Side-chain changes in an antibody against ribosomal protein uS11m

An isoleucine on a β-strand stands out at this site, offering the antibody both a side chain to pack against and a backbone to hydrogen-bond with. It belongs to our target, small ribosomal subunit protein uS11m from Marchantia polymorpha.

Target sequence: MQKKHGITNMQKKHCITYIQSTFGNTIITLTDYNGNTKTWSSSGSVGFKGSRRSTNYAAQATAENAARVAIQLGFKFVEVRIKGLGYGKESSLRGLKLGGLIITKIRDVTPTPHNGCRPPKKRRV

Starting antibody Fv: VH: QVQLVQSGAEVKKPGSSVKVSCKASGYTFTSYSISWVRQAPGQGLEYLGYIVPKFDTTNYNDKFKGRVTITADKSTSTAYMELSSLRSEDTAVYYCARSPHEWILSSFDVWGQGTMVTVSS VL: DVVMTQSPLSLPVTLGQPASISCRSSQSLLHDDGNTYLYWFQQRPGQSPRRLIYKASNRSSGVPDRFSGSGSGTDFTLKISRVEAEDVGVYYCMQGLYAPPTFGQGTKLEIK

Structure prediction before any mutation:
Amino acid sequence: MQKKHGITNMQKKHCITYIQSTFGNTIITLTDYNGNTKTWSSSGSVGFKGSRRSTNYAAQATAENAARVAIQLGFKFVEVRIKGLGYGKESSLRGLKLGGLIITKIRDVTPTPHNGCRPPKKRRV
Amino acid sequence: QVQLVQSGAEVKKPGSSVKVSCKASGYTFTSYSISWVRQAPGQGLEYLGYIVPKFDTTNYNDKFKGRVTITADKSTSTAYMELSSLRSEDTAVYYCARSPHEWILSSFDVWGQGTMVTVSS
Amino acid sequence: DVVMTQSPLSLPVTLGQPASISCRSSQSLLHDDGNTYLYWFQQRPGQSPRRLIYKASNRSSGVPDRFSGSGSGTDFTLKISRVEAEDVGVYYCMQGLYAPPTFGQGTKLEIK
Repeated sequence: MQKKHGITNMQKKHCITYIQSTFGNTIITLTDYNGNTKTWSSSGSVGFKGSRRSTNYAAQATAENAARVAIQLGFKFVEVRIKGLGYGKESSLRGLKLGGLIITKIRDVTPTPHNGCRPPKKRRV
Repeated sequence: QVQLVQSGAEVKKPGSSVKVSCKASGYTFTSYSISWVRQAPGQGLEYLGYIVPKFDTTNYNDKFKGRVTITADKSTSTAYMELSSLRSEDTAVYYCARSPHEWILSSFDVWGQGTMVTVSS
Repeated sequence: DVVMTQSPLSLPVTLGQPASISCRSSQSLLHDDGNTYLYWFQQRPGQSPRRLIYKASNRSSGVPDRFSGSGSGTDFTLKISRVEAEDVGVYYCMQGLYAPPTFGQGTKLEIK
């Protein structure tokens, strides 16, 4: 049976990973393109504790864990959406690769800082 | 102008390795991936793999696994492709091409001029 | 691997006449993000490939508007409304949705 409107069996192999990086934690949420959360991990959930966790090593391990679950669920390809000013962005991408996902897109969706150096976004009207 | 300038032609013996360079200019090197594609004489195009220089992330076509290595030097805005254990079937023109991070796998909006690699038996 | 099949493989065309090249993929190239990851490249004799069309229907910068891409799902067409002498070369479709990206066999366009 062919799926309606261009959705194919190959589309089920693409997922989205949201990497929320803070200075003290990395949270990774994996969804399909319908918005359904398939798994999540944090540096705490993979066994790192306290304020002494290495953000880079913890980020890599967190991402690798999420990616391994994604592979078990049948995903192969990942769009990465990165948010936050914390450490571990590059280590998270390395972890996704180590877990077996092929990265097809990278987006940094970190909000523009409001520190007085940049104007606000255009007004609506 | 946006350019990808590749190293010169090479003649290699079977069993050796070749390393081709691809120097980028005219754009922010770390905002794009670099892919490698080859074309045997009189034949079509074949994808080898990519690198994302900003994150040092690579992916290779399984057909070439273990033989291809792609690297980048951000300080010189140069990507490299090394193919080892050369055989006569590896005789081809090797191209680099760039893609934006919006779609790393492929877009290939700018191509290098090509590097002829000849593996003489 | 996704198989890309072009037709015709050889396309002799009279100067000034339209030309049409078909490309079929073994899988749908429509992504849930709404984009269709089908690309067309031109390779003139002795040159590197040049991107003509990206995401099925968008002309790349500097490509004349006599070139157009259309199609959806698995069936795609590149059209040249009026063939010029400079259009001689080999045309490739490519799918860019799945790794590895894969190309069609090429269509050689010749004047005559």

That residue is target Ile106. Numbering runs sequentially along each chain, without an antibody numbering scheme. Every structure and outcome here is computed, and none is measured at the bench. Each variant is built on, and compared with, the best design so far, the incumbent.

1. Would heavy-chain Ile104Pro with light-chain His31Asp compromise the hold on the target? Yes, the predicted hold is far weaker. In the incumbent, Ile104 of CDR-H3 lies against target Thr104, Lys105 and Ile106 and forms a backbone hydrogen bond with that threonine, while His31 of CDR-L1 rests on target Tyr33. The variant cannot be placed reliably. Proline may distort the backbone pairing, but either change could be responsible.

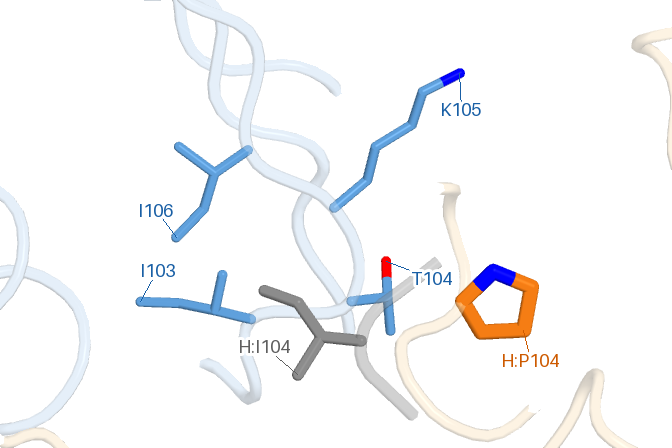
Heavy-chain Ile104Pro laid onto the incumbent's pose, with the old side chain gray, the new one orange and target Ile103 to Ile106 blue. Only one of the repeated predictions is pictured each time, with dashes for its possible hydrogen bonds; the text counts only contacts that most of the models share.

2. Would heavy-chain Tyr50Leu leave the antibody binding any differently? Yes, it is predicted to bind far more weakly. This CDR-H2 tyrosine hydrogen-bonds to the backbone of target Ile103. Leucine has neither its reach nor its hydroxyl, which may be why no convincing complex emerges.

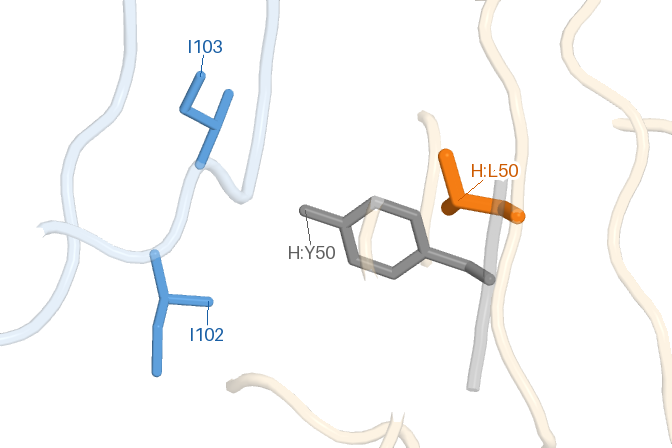
Heavy-chain Tyr50Leu beside target Ile102 and Ile103.

3. Can you tell whether heavy-chain Phe55Asp improves on the incumbent? It does not; modelled binding declines sharply. The CDR-H2 ring covers target Glu90, Leu93 and Ile106, whereas the variant finds no dependable position. Aspartate probably suffers twice, bringing charge to hydrophobic side chains and placing it near another acid.

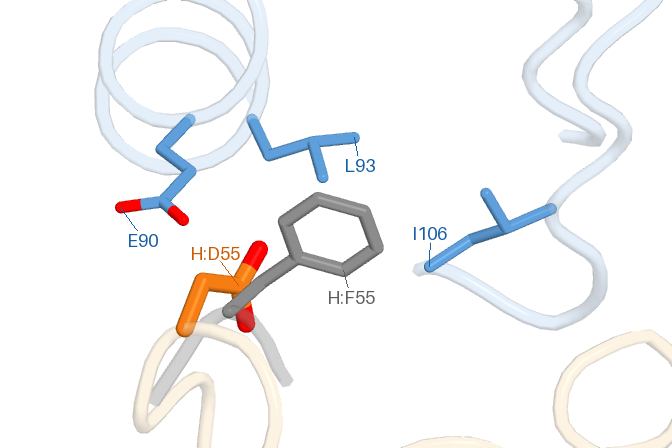
Heavy-chain Phe55Asp laid onto the incumbent's pose, with target Glu90, Leu93 and Ile106.

4. With heavy-chain His101Gly and Ile104Asp, would you expect a stronger or weaker binder? Much weaker, by prediction, with no trustworthy arrangement of the partners. The original CDR-H3 residues pair with the target backbone, His101 at Ile106 and Ile104 at Thr104. Glycine may loosen the loop and aspartate may spoil its packing, though we cannot separate their effects.

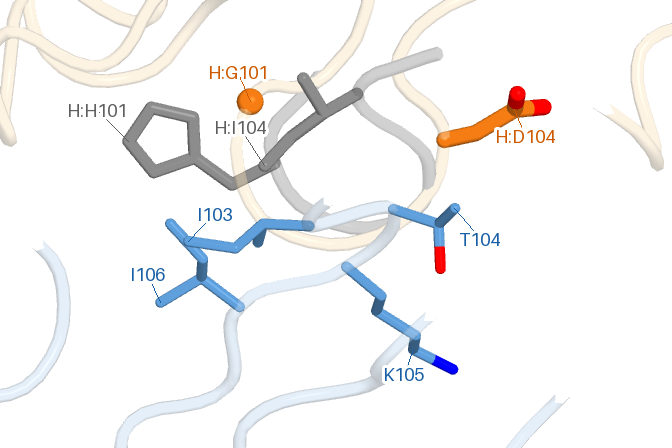
Heavy-chain His101Gly and Ile104Asp laid onto the incumbent's pose, with target Ile103 to Ile106.

5. In which direction do heavy-chain Phe55Tyr and Trp103Tyr, with light-chain Asp32Ser, shift affinity? Upward; predicted affinity rises. Heavy-chain Tyr55 keeps the old ring's contacts and adds target Ile82. In CDR-H3, Tyr103 gives up the tryptophan's packing against target Thr104 and Lys105, while Ser32 of CDR-L1 stays against target Tyr33.

Elsewhere, heavy-chain Val52 and Glu102 now meet target Ile106 and Arg107, respectively. There are apparent costs too: heavy-chain Ile104 loses its backbone bond, and heavy-chain Asp56 nears the like charge of target Glu90. No single change can take the credit, and all three enter the new incumbent.

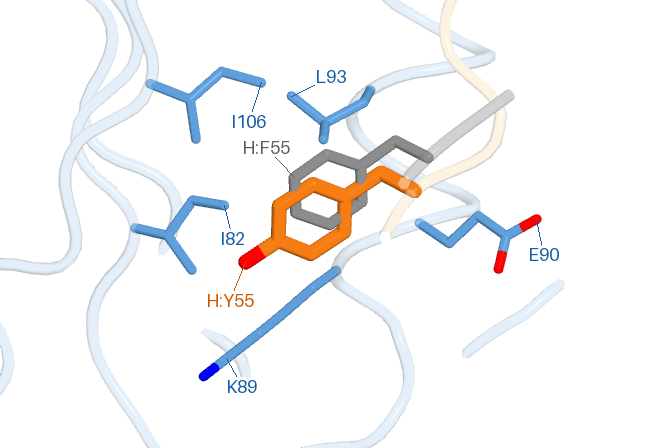
Heavy-chain Phe55Tyr among target Ile82, Lys89, Glu90, Leu93 and Ile106.

6. Does heavy-chain Ile104Thr represent an improvement? No, it is a predicted regression. Isoleucine spans target Thr104 to Ile106, while the smaller, more polar threonine makes no lasting contact, suggesting that hydrophobic bulk matters here. The salt bridge from heavy-chain Glu102 to target Arg107 also disappears. We keep isoleucine.

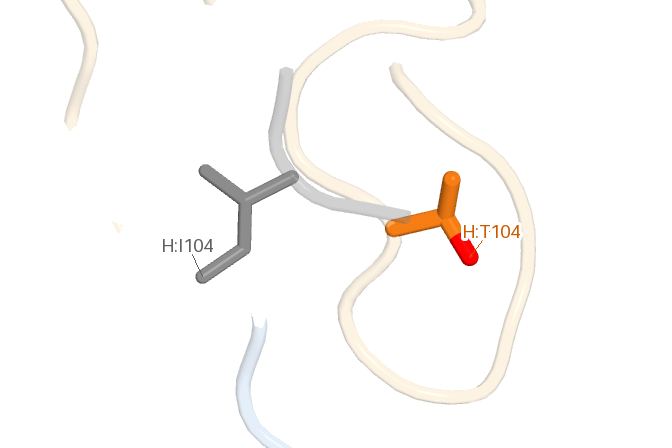
Heavy-chain Ile104Thr, with the incumbent laid onto the variant's pose and no target residue near enough to draw.

7. Would heavy-chain Tyr55Thr and Asn59Gln, with light-chain Tyr37His, loosen the antibody's grip? Yes, the modelled grip weakens greatly. In the incumbent, heavy-chain Tyr55 covers the patch around target Leu93, Asn59 of CDR-H2 touches target Ile102, and Tyr37 of CDR-L1 hydrogen-bonds to target Lys105. Shortening both tyrosines plausibly hurts, but the variant's placement is too uncertain to assign blame.

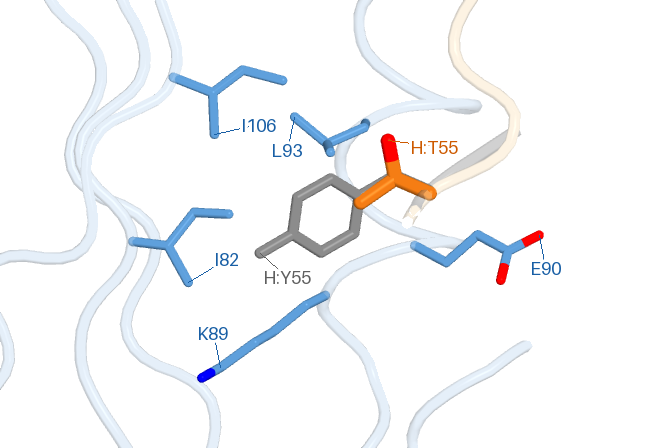
Heavy-chain Tyr55Thr laid onto the incumbent's pose, near target Ile82, Glu90, Leu93 and Ile106.

8. Would heavy-chain Tyr50Met with light-chain Tyr37Thr alter binding? Yes, it is expected to be far weaker. The tyrosines hydrogen-bond to the target's Ile103 backbone and Lys105, respectively, and neither replacement keeps a steady contact. Heavy-chain Asn59 picks up a bond to that backbone, apparently too little compensation, and light-chain His31 lets go of target Tyr33.

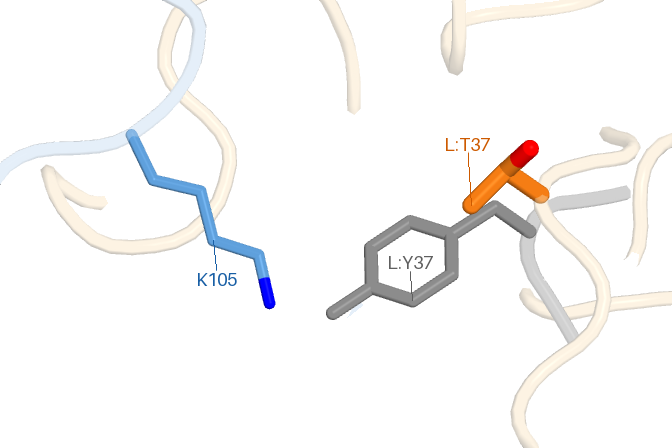
Light-chain Tyr37Thr beside target Lys105.

9. Has binding improved once we make heavy-chain Glu102Ala with light-chain His31Asn and Tyr37Trp? No, computed binding falls steeply, and no reliable complex forms. Alanine cannot keep the salt bridge to target Arg107. The light-chain changes may also disturb hydrogen bonds from His31 to target Tyr33 and Glu79, and from Tyr37 to target Lys105. Any of these could contribute.

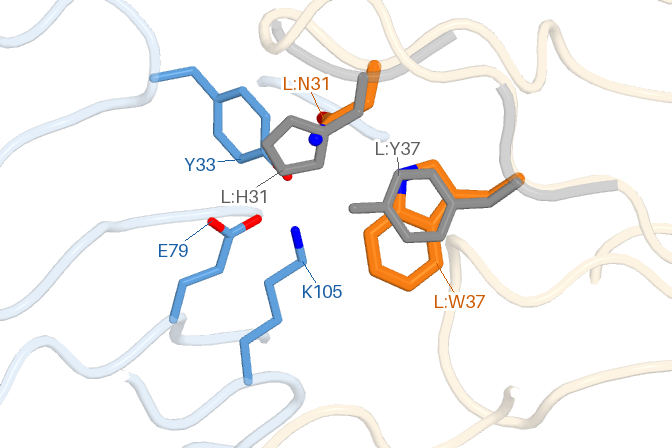
Light-chain His31Asn and Tyr37Trp laid onto the incumbent's pose, with target Tyr33, Glu79 and Lys105.

10. Would you call heavy-chain Tyr55Phe with light-chain Asp33Trp stronger or weaker? Far weaker in the prediction, with no settled placement. Phenylalanine already occupies the patch around target Leu93 in the starting design, so suspicion falls on CDR-L1, where a bulky neutral ring replaces the aspartate that forms a salt bridge with target Lys105. Neither change is tested alone, however.

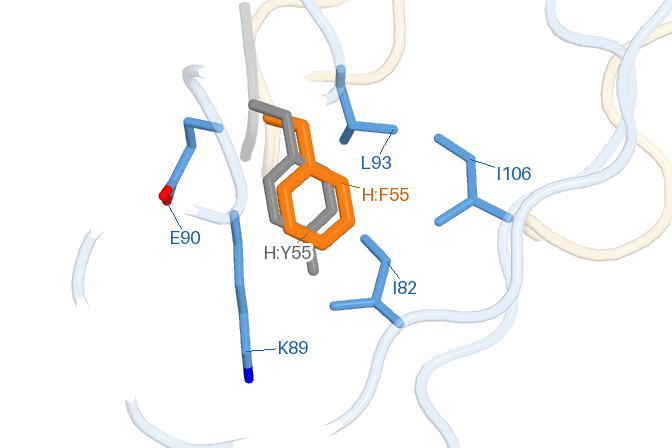
Heavy-chain Tyr55Phe near target Ile82, Glu90, Leu93 and Ile106.

11. Which way does heavy-chain His101Leu move affinity? Neither way; predicted affinity is about the same. Histidine's packing against target Ile106 goes, but the backbone hydrogen bond to it survives, which probably explains the tolerance. The incumbent stays.

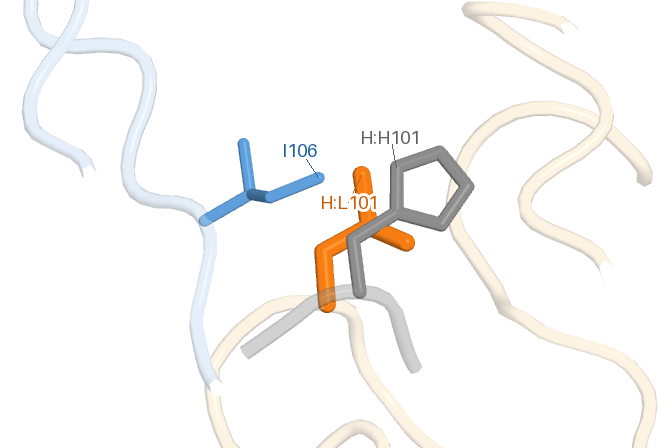
Heavy-chain His101Leu beside target Ile106.

12. Is heavy-chain Thr57Leu an improvement in binding? Yes, a predicted improvement. This CDR-H2 threonine only grazes target Leu93 and Ile103, whereas leucine settles against target Lys97 and Ile103, plausibly filling spare space with hydrocarbon. Neighbouring heavy-chain Thr58 gains a backbone hydrogen bond to that lysine, although heavy-chain Tyr55 leaves target Ile82. This variant becomes the incumbent.

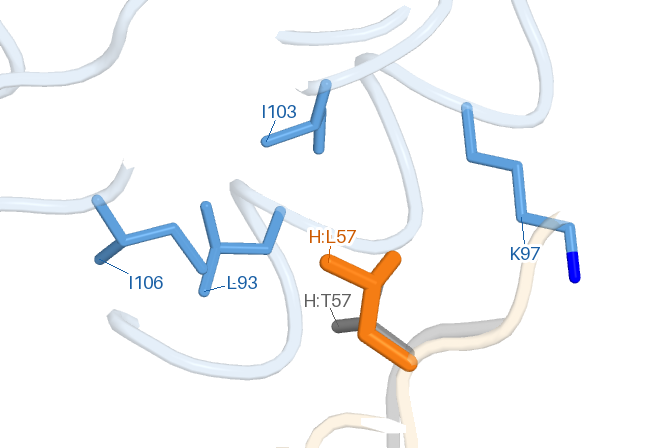
Heavy-chain Thr57Leu among target Leu93, Lys97, Ile103 and Ile106.

13. Would heavy-chain His101Leu with light-chain Ala99Tyr compromise the hold? Unlikely; the modelled hold tightens. Leucine again preserves the backbone bond to target Ile106. In CDR-L3, alanine touches only target Phe77, while tyrosine also reaches target Ile102. Light-chain Gln27 gains a hydrogen bond to target Asn9 as well. Since His101Leu alone is neutral in an earlier background, the added ring is the likelier cause. Both changes carry forward.

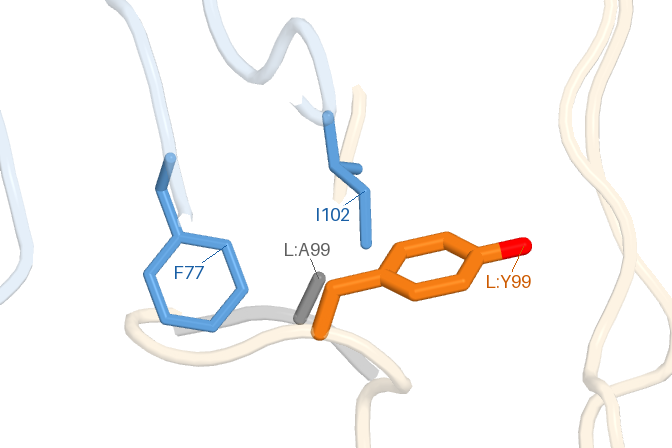
Light-chain Ala99Tyr beside target Phe77 and Ile102.

14. Would light-chain Tyr37Glu bind any differently from the incumbent? No, predicted binding is essentially unchanged. Tyrosine's hydrogen bond and packing with target Lys105 give way to a salt bridge with the same residue, apparently an even trade. We retain tyrosine.

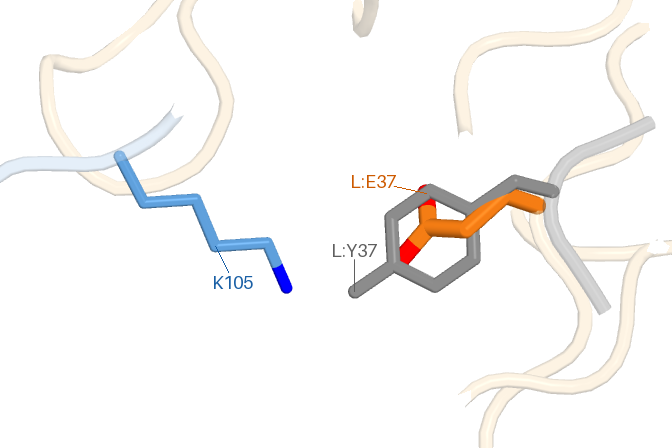
Light-chain Tyr37Glu beside target Lys105.

The best design overall is variant 13, carrying heavy-chain Phe55Tyr, Thr57Leu, His101Leu and Trp103Tyr with light-chain Asp32Ser and Ala99Tyr. Its interface is modelled with confidence, and it is predicted to bind far better than the start.

Final sequence: VH: QVQLVQSGAEVKKPGSSVKVSCKASGYTFTSYSISWVRQAPGQGLEYLGYIVPKYDLTNYNDKFKGRVTITADKSTSTAYMELSSLRSEDTAVYYCARSPLEYILSSFDVWGQGTMVTVSS VL: DVVMTQSPLSLPVTLGQPASISCRSSQSLLHSDGNTYLYWFQQRPGQSPRRLIYKASNRSSGVPDRFSGSGSGTDFTLKISRVEAEDVGVYYCMQGLYYPPTFGQGTKLEIK

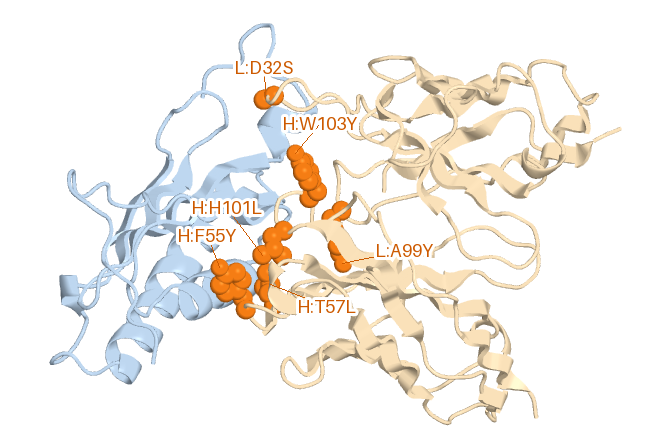
The final complex, with the target pale blue, the antibody pale orange and side chains that differ from the start as orange spheres.

So what does this target want? On the heavy chain, the predictions favor Tyr50 bonded to the target backbone, an aromatic ring at 55 over target Leu93 and Ile106, and leucine at 57 against target Lys97 and Ile103. In CDR-H3 they favor hydrophobic Ile104 and backbone pairing at 101, where histidine and leucine both serve.

On the light chain, they appear to favor tyrosine at 99 over target Phe77 and Ile102, and polar partners for target Lys105: aspartate at 33, and tyrosine or glutamate at 37. The clearest things to avoid lie on the heavy chain: an aliphatic residue at 50, a small acid at 55 and a small polar side chain at 104.